# Side-chain changes in a nanobody designed against a tautomerase domain protein

The surface covered by this nanobody comprised two helices and neighbouring loops of a bacterial 4-oxalocrotonate tautomerase domain-containing protein. All structures and outcomes described here were predicted by a model, and none was checked by experiment.

Target sequence: MPVFQAHLPADRFTSEQKRALGAALPQALNDALGIPAEDQFVTINTHSPDELFLDPSYGDVQRTQDAVIITVLFTAERPLADKRALVQAIAENASVALGIGENDVFIALVPVPRENFSFGHGRLQLAPDVPLA

Starting nanobody: QVQLVESGGGLVQAGGSLRLSCAASGFTLNKYLVGWYRQAPGKEREFVAAIYFKFGVTYYADSVKGRFTISRDNAKNTVYLQMNSLKPEDTAVYYCAVRRRKASSWLGGIDYWGQGTQVTVSS

In silico complex, binder last:
């Protein structure tokens, strides 16, 4: 039950590219982990130049003005191999959807315990129903 | 050798249907936005429909929305344009084209063009 949060510079990507990104990010879960691309949540946020600051060379990666941040909140602990596959698939798919180099795709994976998601109604639908003893 | 080859054009009466194909050789379409464009005599080339090959996300010009359907076949590295309810104003040479990098317009940044296939819709 992942949630994708994409942060893009304003006025550098079309509505069509943003819609493509919305499909590309869930597809990366399927590409990397075999998880169905349906039932996913994606936010795409744009920022003026005064609201998005991406270091042009941190980690010896050269970034352009097209650089983006993608944060993934996901429901399960995953082994390192799965995390590696996922970041590779996200970088590739975002690069294709936005027409940018993979060097411009910054990714943070944030593991979230299953019980920390509320799907609505103020309930924790994945929390166990076992009463406290 | 990179090639895009269109096929399926021809003569059809108004109200009829045609299915165009665009097959890529020498490269995979997976990293591309694949588009159909058309050019009538004496007019500028215009956008018709597009698909992100890997993701299946589609776009249509207003003039063809509801009548044309773009689709893909991953195994055949091919894109299709199903054209229904054809009108005389749909008469044009139809081109397949691919784009990898972002651009500010539908016609911008095209990496490869096909040779075109003629579609003629008689009244």
């Amino acid at each position: 039950m992942p949630v994708f949060q994409a942060h893009l510079p304003a006025d550098r990507f079309t509505s069509e590219q943003k819609r493509a990104l919305g499909a590309a990010l869930p597809q990366a879960l399927n590409d990397a982990l075999g998880i169905p691309a349906e039932d996913q949540f994606v936010t795409i946020n744009t920022h003026s130049p005064d609201e998005l600051f991406l270091d042009p060379s941190y980690g010896d990666v050269q970034r352009t003005q097209d650089a983006v941040i993608i944060t993934v909140l996901f429901t399960a602990e995953r082994p390192l191999a799965d995390k590696r596959a996922l970041v590779q698939a996200i970088a590739e798919n975002a690069s294709v959807a936005l027409g940018i180099g993979e060097n411009d795709v910054f990714i943070a994976l944030v593991p979230v315990p299953r019980e920390n998601f509320s799907f609505g109604h103020g309930r924790l639908q994945l929390a166990p129903d076992v009463p406290l003893a | 050798q990179v090639q895009l080859v269109e096929s399926g054009g021809g003569l059809v009466q108004a109200g009829g249907s045609l299915r165009l194909s665009c097959a890529a050789s020498g490269f995979t379409l997976n990293k591309y936005l694949v588009g159909w464009y058309r050019q009538a005599p004496g007019k500028e080339r215009e956008f018709v429909a597009a698909i992100y090959f890997k993701f299946g996300v589609t776009y249509y010009a207003d003039s063809v929305k509801g009548r044309f359907t773009i689709s893909r076949d991953n195994a055949k590295n091919t894109v299709y344009l199903q054209m229904n309810s054809l009108k005389p104003e749909d008469t044009a040479v139809y081109y397949c084209a691919v784009r990898r990098r972002k651009a500010s317009s539908w016609l911008g940044g095209i990496d490869y063009w096909g040779q075109g296939t003629q579609v003629t819709v008689s009244s």

Residues are numbered sequentially along each chain, without an antibody numbering scheme. The binder's CDR2 lay across both helices, CDR1 touched target Val96, and CDR3 reached the loops around target Arg12, Asp66 and Gly99. Each variant was built on the current lead, initially the starting design, and compared with it.

## Phe55Ile and Lys102Leu

With Phe55Ile and Lys102Leu, the binder was far less likely to bind, by the model. Phe55 in CDR2 had spanned both target helices, touching Ala24, Gln27, Asn93, Val96 and Ala97. Lys102 in CDR3 had formed a salt bridge with target Asp66, which leucine cannot make. No reliable pose emerged, and the starting design remained the lead.

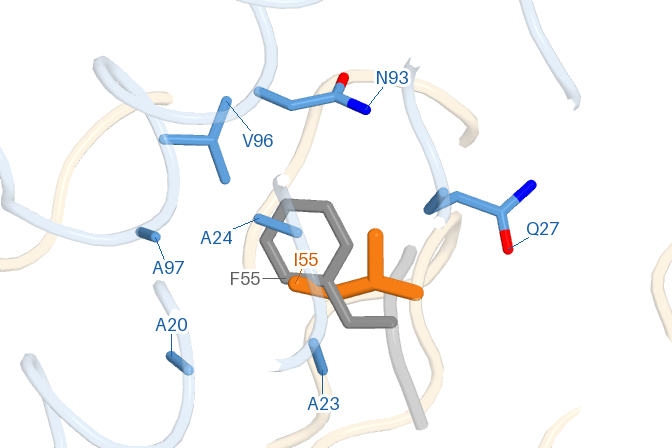
Phe55Ile near target Ala24, Gln27 and Val96, with the old side chain gray, the new one orange and target residues blue. Dashes in these pictures mark polar contacts in a single prediction; the description keeps to bonds found in a majority of the models.

## Tyr59His and Arg101Tyr

Tyr59His and Arg101Tyr together were expected to give a much stronger binder. In CDR2, His59 hydrogen-bonded to target Glu16, whereas tyrosine had bonded to its backbone and also touched Arg19. In CDR3, Tyr101 traded arginine's hydrogen bond to the target Gly99 backbone for packing against Gly99 and Ile100, a plausible seat for a ring. Binder Val57 also gained contact with target Ala20, and binder Arg100 with Ser95 and Val96. Both changes were carried forward, their contributions unresolved.

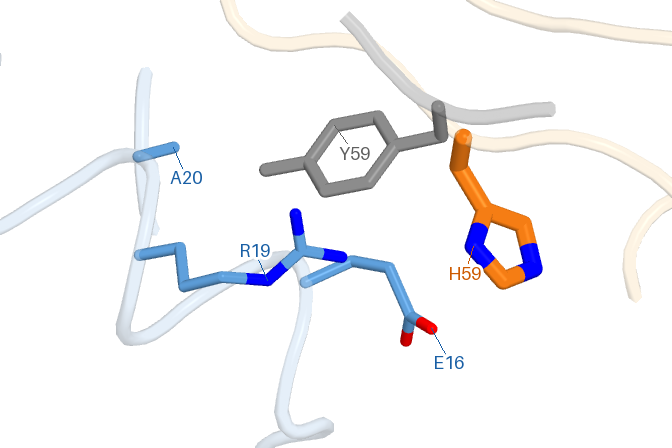
Tyr59His beside target Glu16, Arg19 and Ala20.

## Tyr52Leu and Tyr101Trp

Combining Tyr52Leu with Tyr101Trp was expected to hurt considerably. Tyr52 in CDR2 had rested on target Ala20 and Ala97 and hydrogen-bonded to the Ala97 backbone. Leucine lacks that hydroxyl, and tryptophan may have been too bulky beside target Gly99. The model could not place the variant with confidence, and it was dropped.

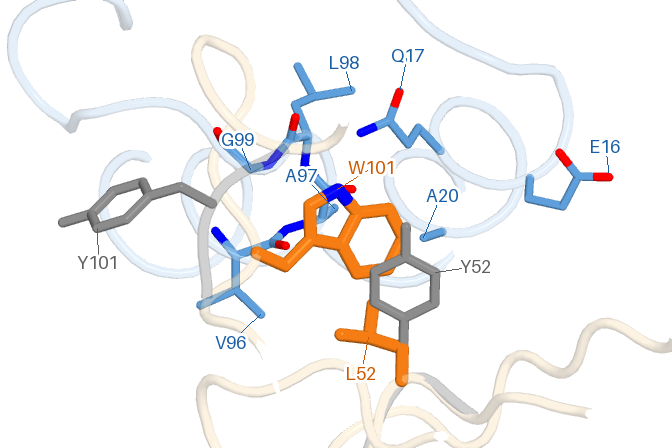
Tyr52Leu and Tyr101Trp laid onto the earlier design's pose, near target Ala20, Ala97 and Gly99.

## Phe55Leu and Arg100Lys

The variant carrying Phe55Leu and Arg100Lys was expected to be a much weaker binder. Arg100 in CDR3 had hydrogen-bonded to both the side chain and backbone of target Ser95. Lysine keeps the charge but lacks the branched donor group, while leucine at 55 keeps hydrophobicity without the flat ring. The pose became uncertain, so the lead stood.

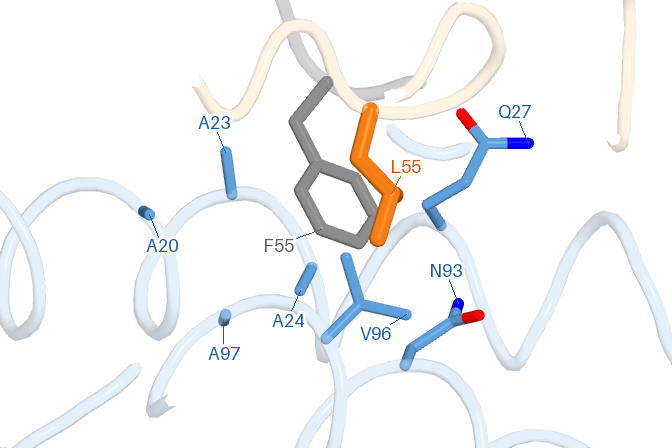
Phe55Leu among target Ala24, Gln27, Asn93 and Val96.

## Tyr52Leu and His59Val

Pairing Tyr52Leu with His59Val made binding far less likely, by the model. The changes removed the ring over target Ala20 and Ala97 and the side chain that hydrogen-bonded to Glu16. No dependable complex was predicted, and neither change was kept. A second setback involving Leu52 cast suspicion on it.

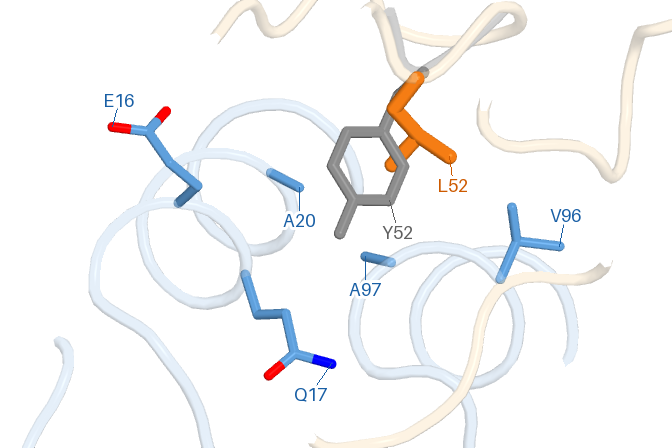
Tyr52Leu near target Ala20 and Ala97.

## Tyr32Leu and Tyr101Ile

A much weaker binder was expected from Tyr32Leu with Tyr101Ile. Tyr32 in CDR1 had only grazed target Val96, so losing the ring against target Gly99 and Ile100 seemed the likelier cause, although Tyr32 may have supported the binder's loops. The variant had no convincing placement and was set aside.

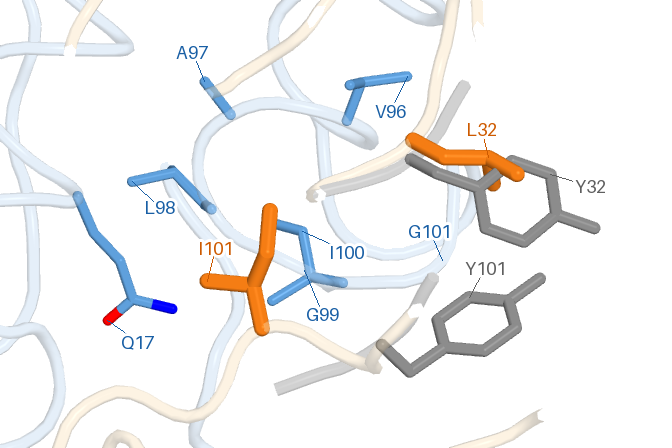
Tyr32Leu and Tyr101Ile superimposed on the earlier design's pose, near target Val96, Gly99 and Ile100.

## Phe55Gly and Tyr101Phe

Phe55Gly plus Tyr101Phe was expected to hurt badly. Glycine left no side chain to bridge the target helices, whereas phenylalanine at 101 lacked only a hydroxyl. Position 55 was thus the more probable culprit, but no settled pose was available to show it. The lead was retained.

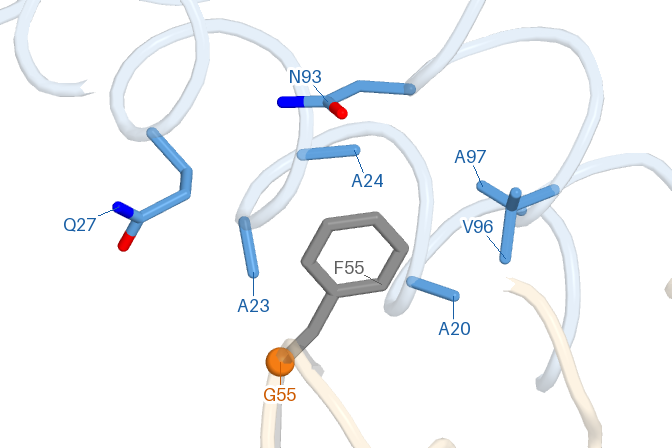
Phe55Gly laid onto the earlier design's pose, facing target Ala24, Asn93 and Ala97.

## Lys31Gly and Phe55Val

By the model, Lys31Gly with Phe55Val was much less likely to bind. Lys31 in CDR1 had formed a salt bridge with target Glu92 and leaned on Val96. Glycine offers neither interaction, and valine at 55 was probably too short to span the helices. The variant did not dock reliably and was discarded.

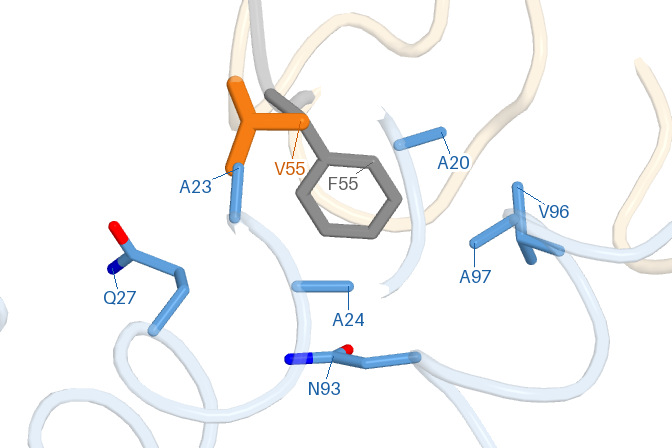
Phe55Val near target Ala24, Val96 and Ala97.

## Lys54Arg and Arg100Ser

Introducing Lys54Arg and Arg100Ser was expected to weaken the binder greatly. Lys54 in CDR2 had paired with target Asp31 and hydrogen-bonded to Asn93. Arginine preserves that charge in a bulkier form, while serine at 100 probably could not reach target Ser95. The predicted placement was unreliable, and neither change advanced.

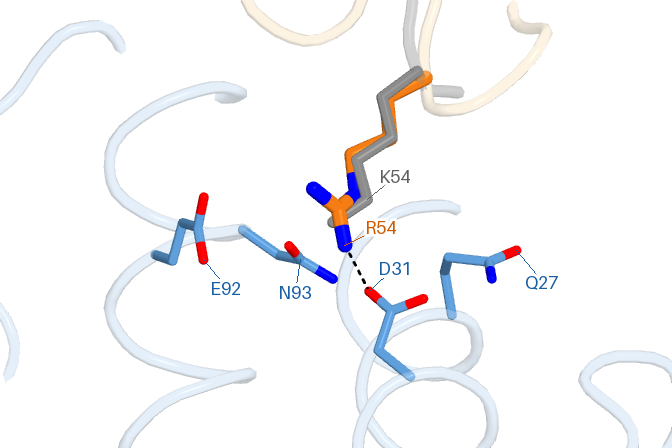
Lys54Arg near target Asp31, Glu92 and Asn93.

## Thr58Lys and His59Tyr

Thr58Lys, combined with the reversion His59Tyr, was expected to hurt substantially. Like threonine, Lys58 in CDR2 only brushed target Arg19, though it brought a like charge nearby. Tyr59 hydrogen-bonded to the target Glu16 backbone, and binder Arg100 lost its packing against Ser95. These small shifts did not explain so large a setback. The lead was unchanged.

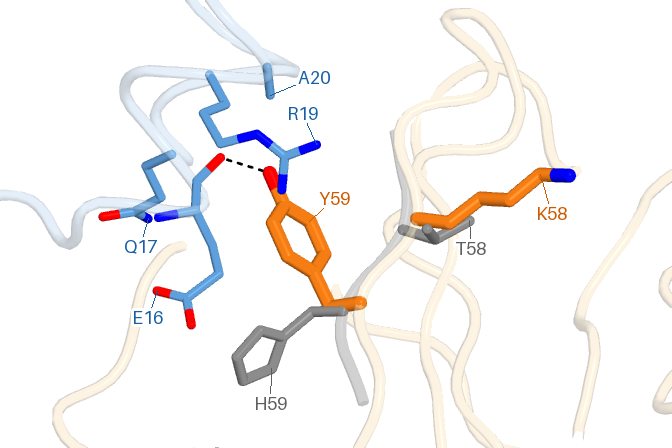
Thr58Lys and His59Tyr beside target Glu16 and Arg19.

## Val57Ile and His59Val

With Val57Ile and His59Val, the design was more likely to bind, by the model. Ile57 in CDR2 kept valine's contacts with target Arg19 and Ala20, and Val59 touched Glu16 without a hydrogen bond. Binder Tyr52 lost its bond to the target Ala97 backbone but gained contact with Glu16 and Gln17, while binder Phe55 reached Ala23. Closer packing along this helix may have outweighed the lost bonds. The variant became the current lead, suggesting that Leu52 had been the problem in the earlier pairing with Val59.

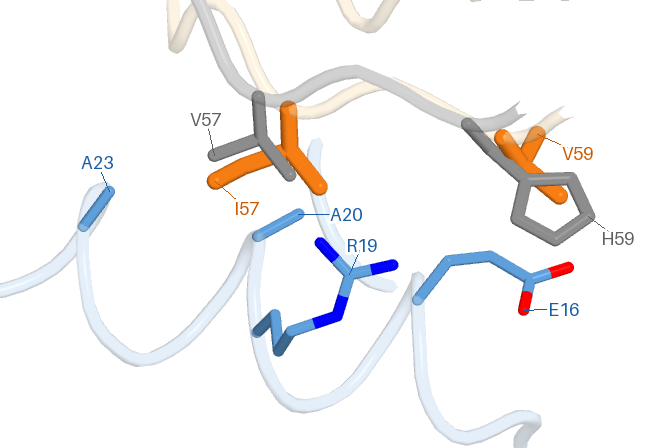
Val57Ile and His59Val along target Glu16, Arg19, Ala20 and Ala23.

## Arg100His and Trp106Lys

Arg100His with Trp106Lys left the design far less likely to bind, by the model. Trp106 in CDR3 had made only marginal contact with target Glu16, so the shorter histidine's probable failure to reproduce arginine's bonds to target Ser95 was the simpler explanation. No trustworthy pose was found, and the lead stayed.

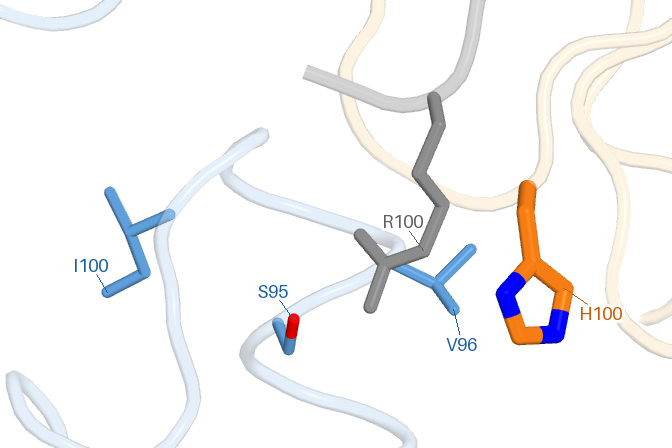
Arg100His near target Ser95, Val96 and Ile100.

## Ile57Met and Tyr101Ser

Ile57Met and Tyr101Ser were expected to yield a far weaker binder. Met57 still lay against target Arg19 and Ala20, but Ser101 scarcely reached Gly99 and no longer touched Ile100. Binder Tyr52 lost target Glu16 and Gln17, and binder Phe55 lost Ala23. A salt bridge gained between binder Lys54 and target Glu92 apparently did not compensate, and the variant was not kept.

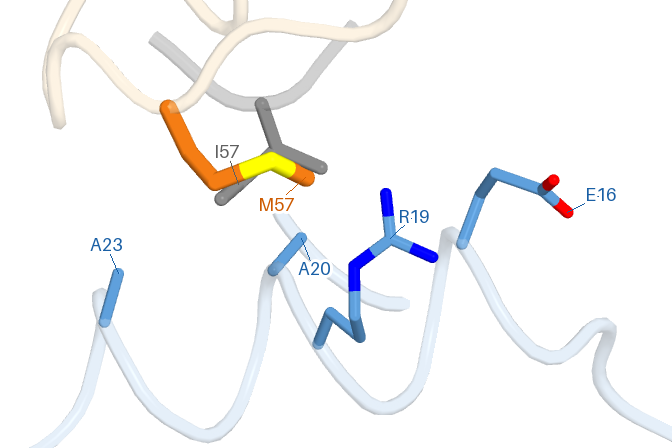
Ile57Met beside target Arg19, Ala20 and Ala23.

## Tyr101Ser and Lys102Tyr

Together, Tyr101Ser and Lys102Tyr were expected to hurt severely. Ser101 just skimmed target Val96 and Gly99. Tyr102 lay against target Gln17, giving up lysine's salt bridge to Asp66, its hydrogen bonds to the Arg12 and Gly99 backbones, and its packing on Phe13 and Ile100. Binder Tyr52 regained its bond to target Ala97, but the extra CDR2 packing again disappeared. The lead was kept.

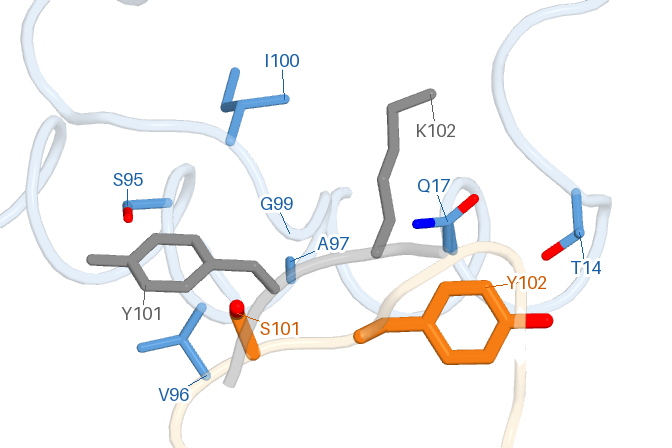
Tyr101Ser and Lys102Tyr near target Gln17, Gly99 and Ile100.

## Tyr52Arg and Phe55Gly

The design bearing Tyr52Arg and Phe55Gly was far less likely to bind, by the model. Both rings covering the target helices were removed, and arginine probably suited the nonpolar Ala20 and Ala97 poorly. The model found no stable placement, and the changes were rejected.

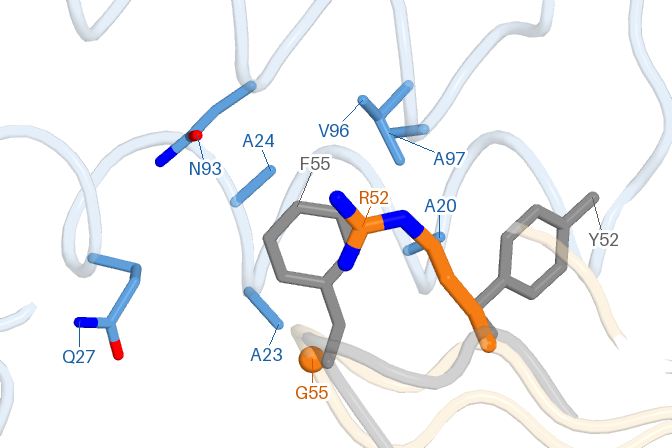
Tyr52Arg and Phe55Gly superimposed on the earlier design's pose, near target Ala20, Ala24 and Ala97.

## The resulting design

The best design overall carried Val57Ile, Tyr59Val and Arg101Tyr relative to the start. It had a confidently predicted interface and was expected to be a much stronger binder than the starting nanobody.

Final sequence: QVQLVESGGGLVQAGGSLRLSCAASGFTLNKYLVGWYRQAPGKEREFVAAIYFKFGITVYADSVKGRFTISRDNAKNTVYLQMNSLKPEDTAVYYCAVRRYKASSWLGGIDYWGQGTQVTVSS

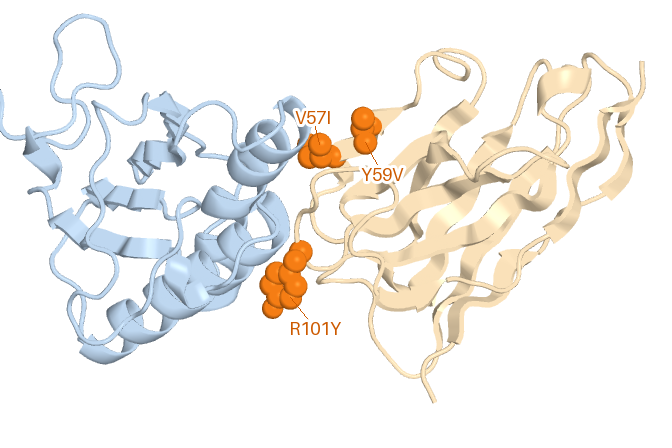
The final complex, with the target pale blue, the binder pale orange and side chains differing from the start as orange spheres.

## What the predictions favored

Because changes always came in pairs, preferences at single positions remained inferences. The predictions favored aromatic rings at binder positions 52 and 55, over the alanine-rich faces of the two target helices. Beside them, branched nonpolar Ile57 and Val59 suited target Arg19, Ala20 and Glu16. Tyr101 was the preferred cover for target Gly99 and Ile100.

Around this core, the predictions favored long basic side chains on the binder: Arg100 for hydrogen bonds to target Ser95, Lys102 for Asp66 and the nearby backbone, Lys54 for Asp31, and Lys31 for Glu92. They argued against removing the rings at 52 or 55, shrinking Tyr101, or replacing Arg100 or Lys102, even with chemically similar residues such as leucine at 55 or lysine at 100.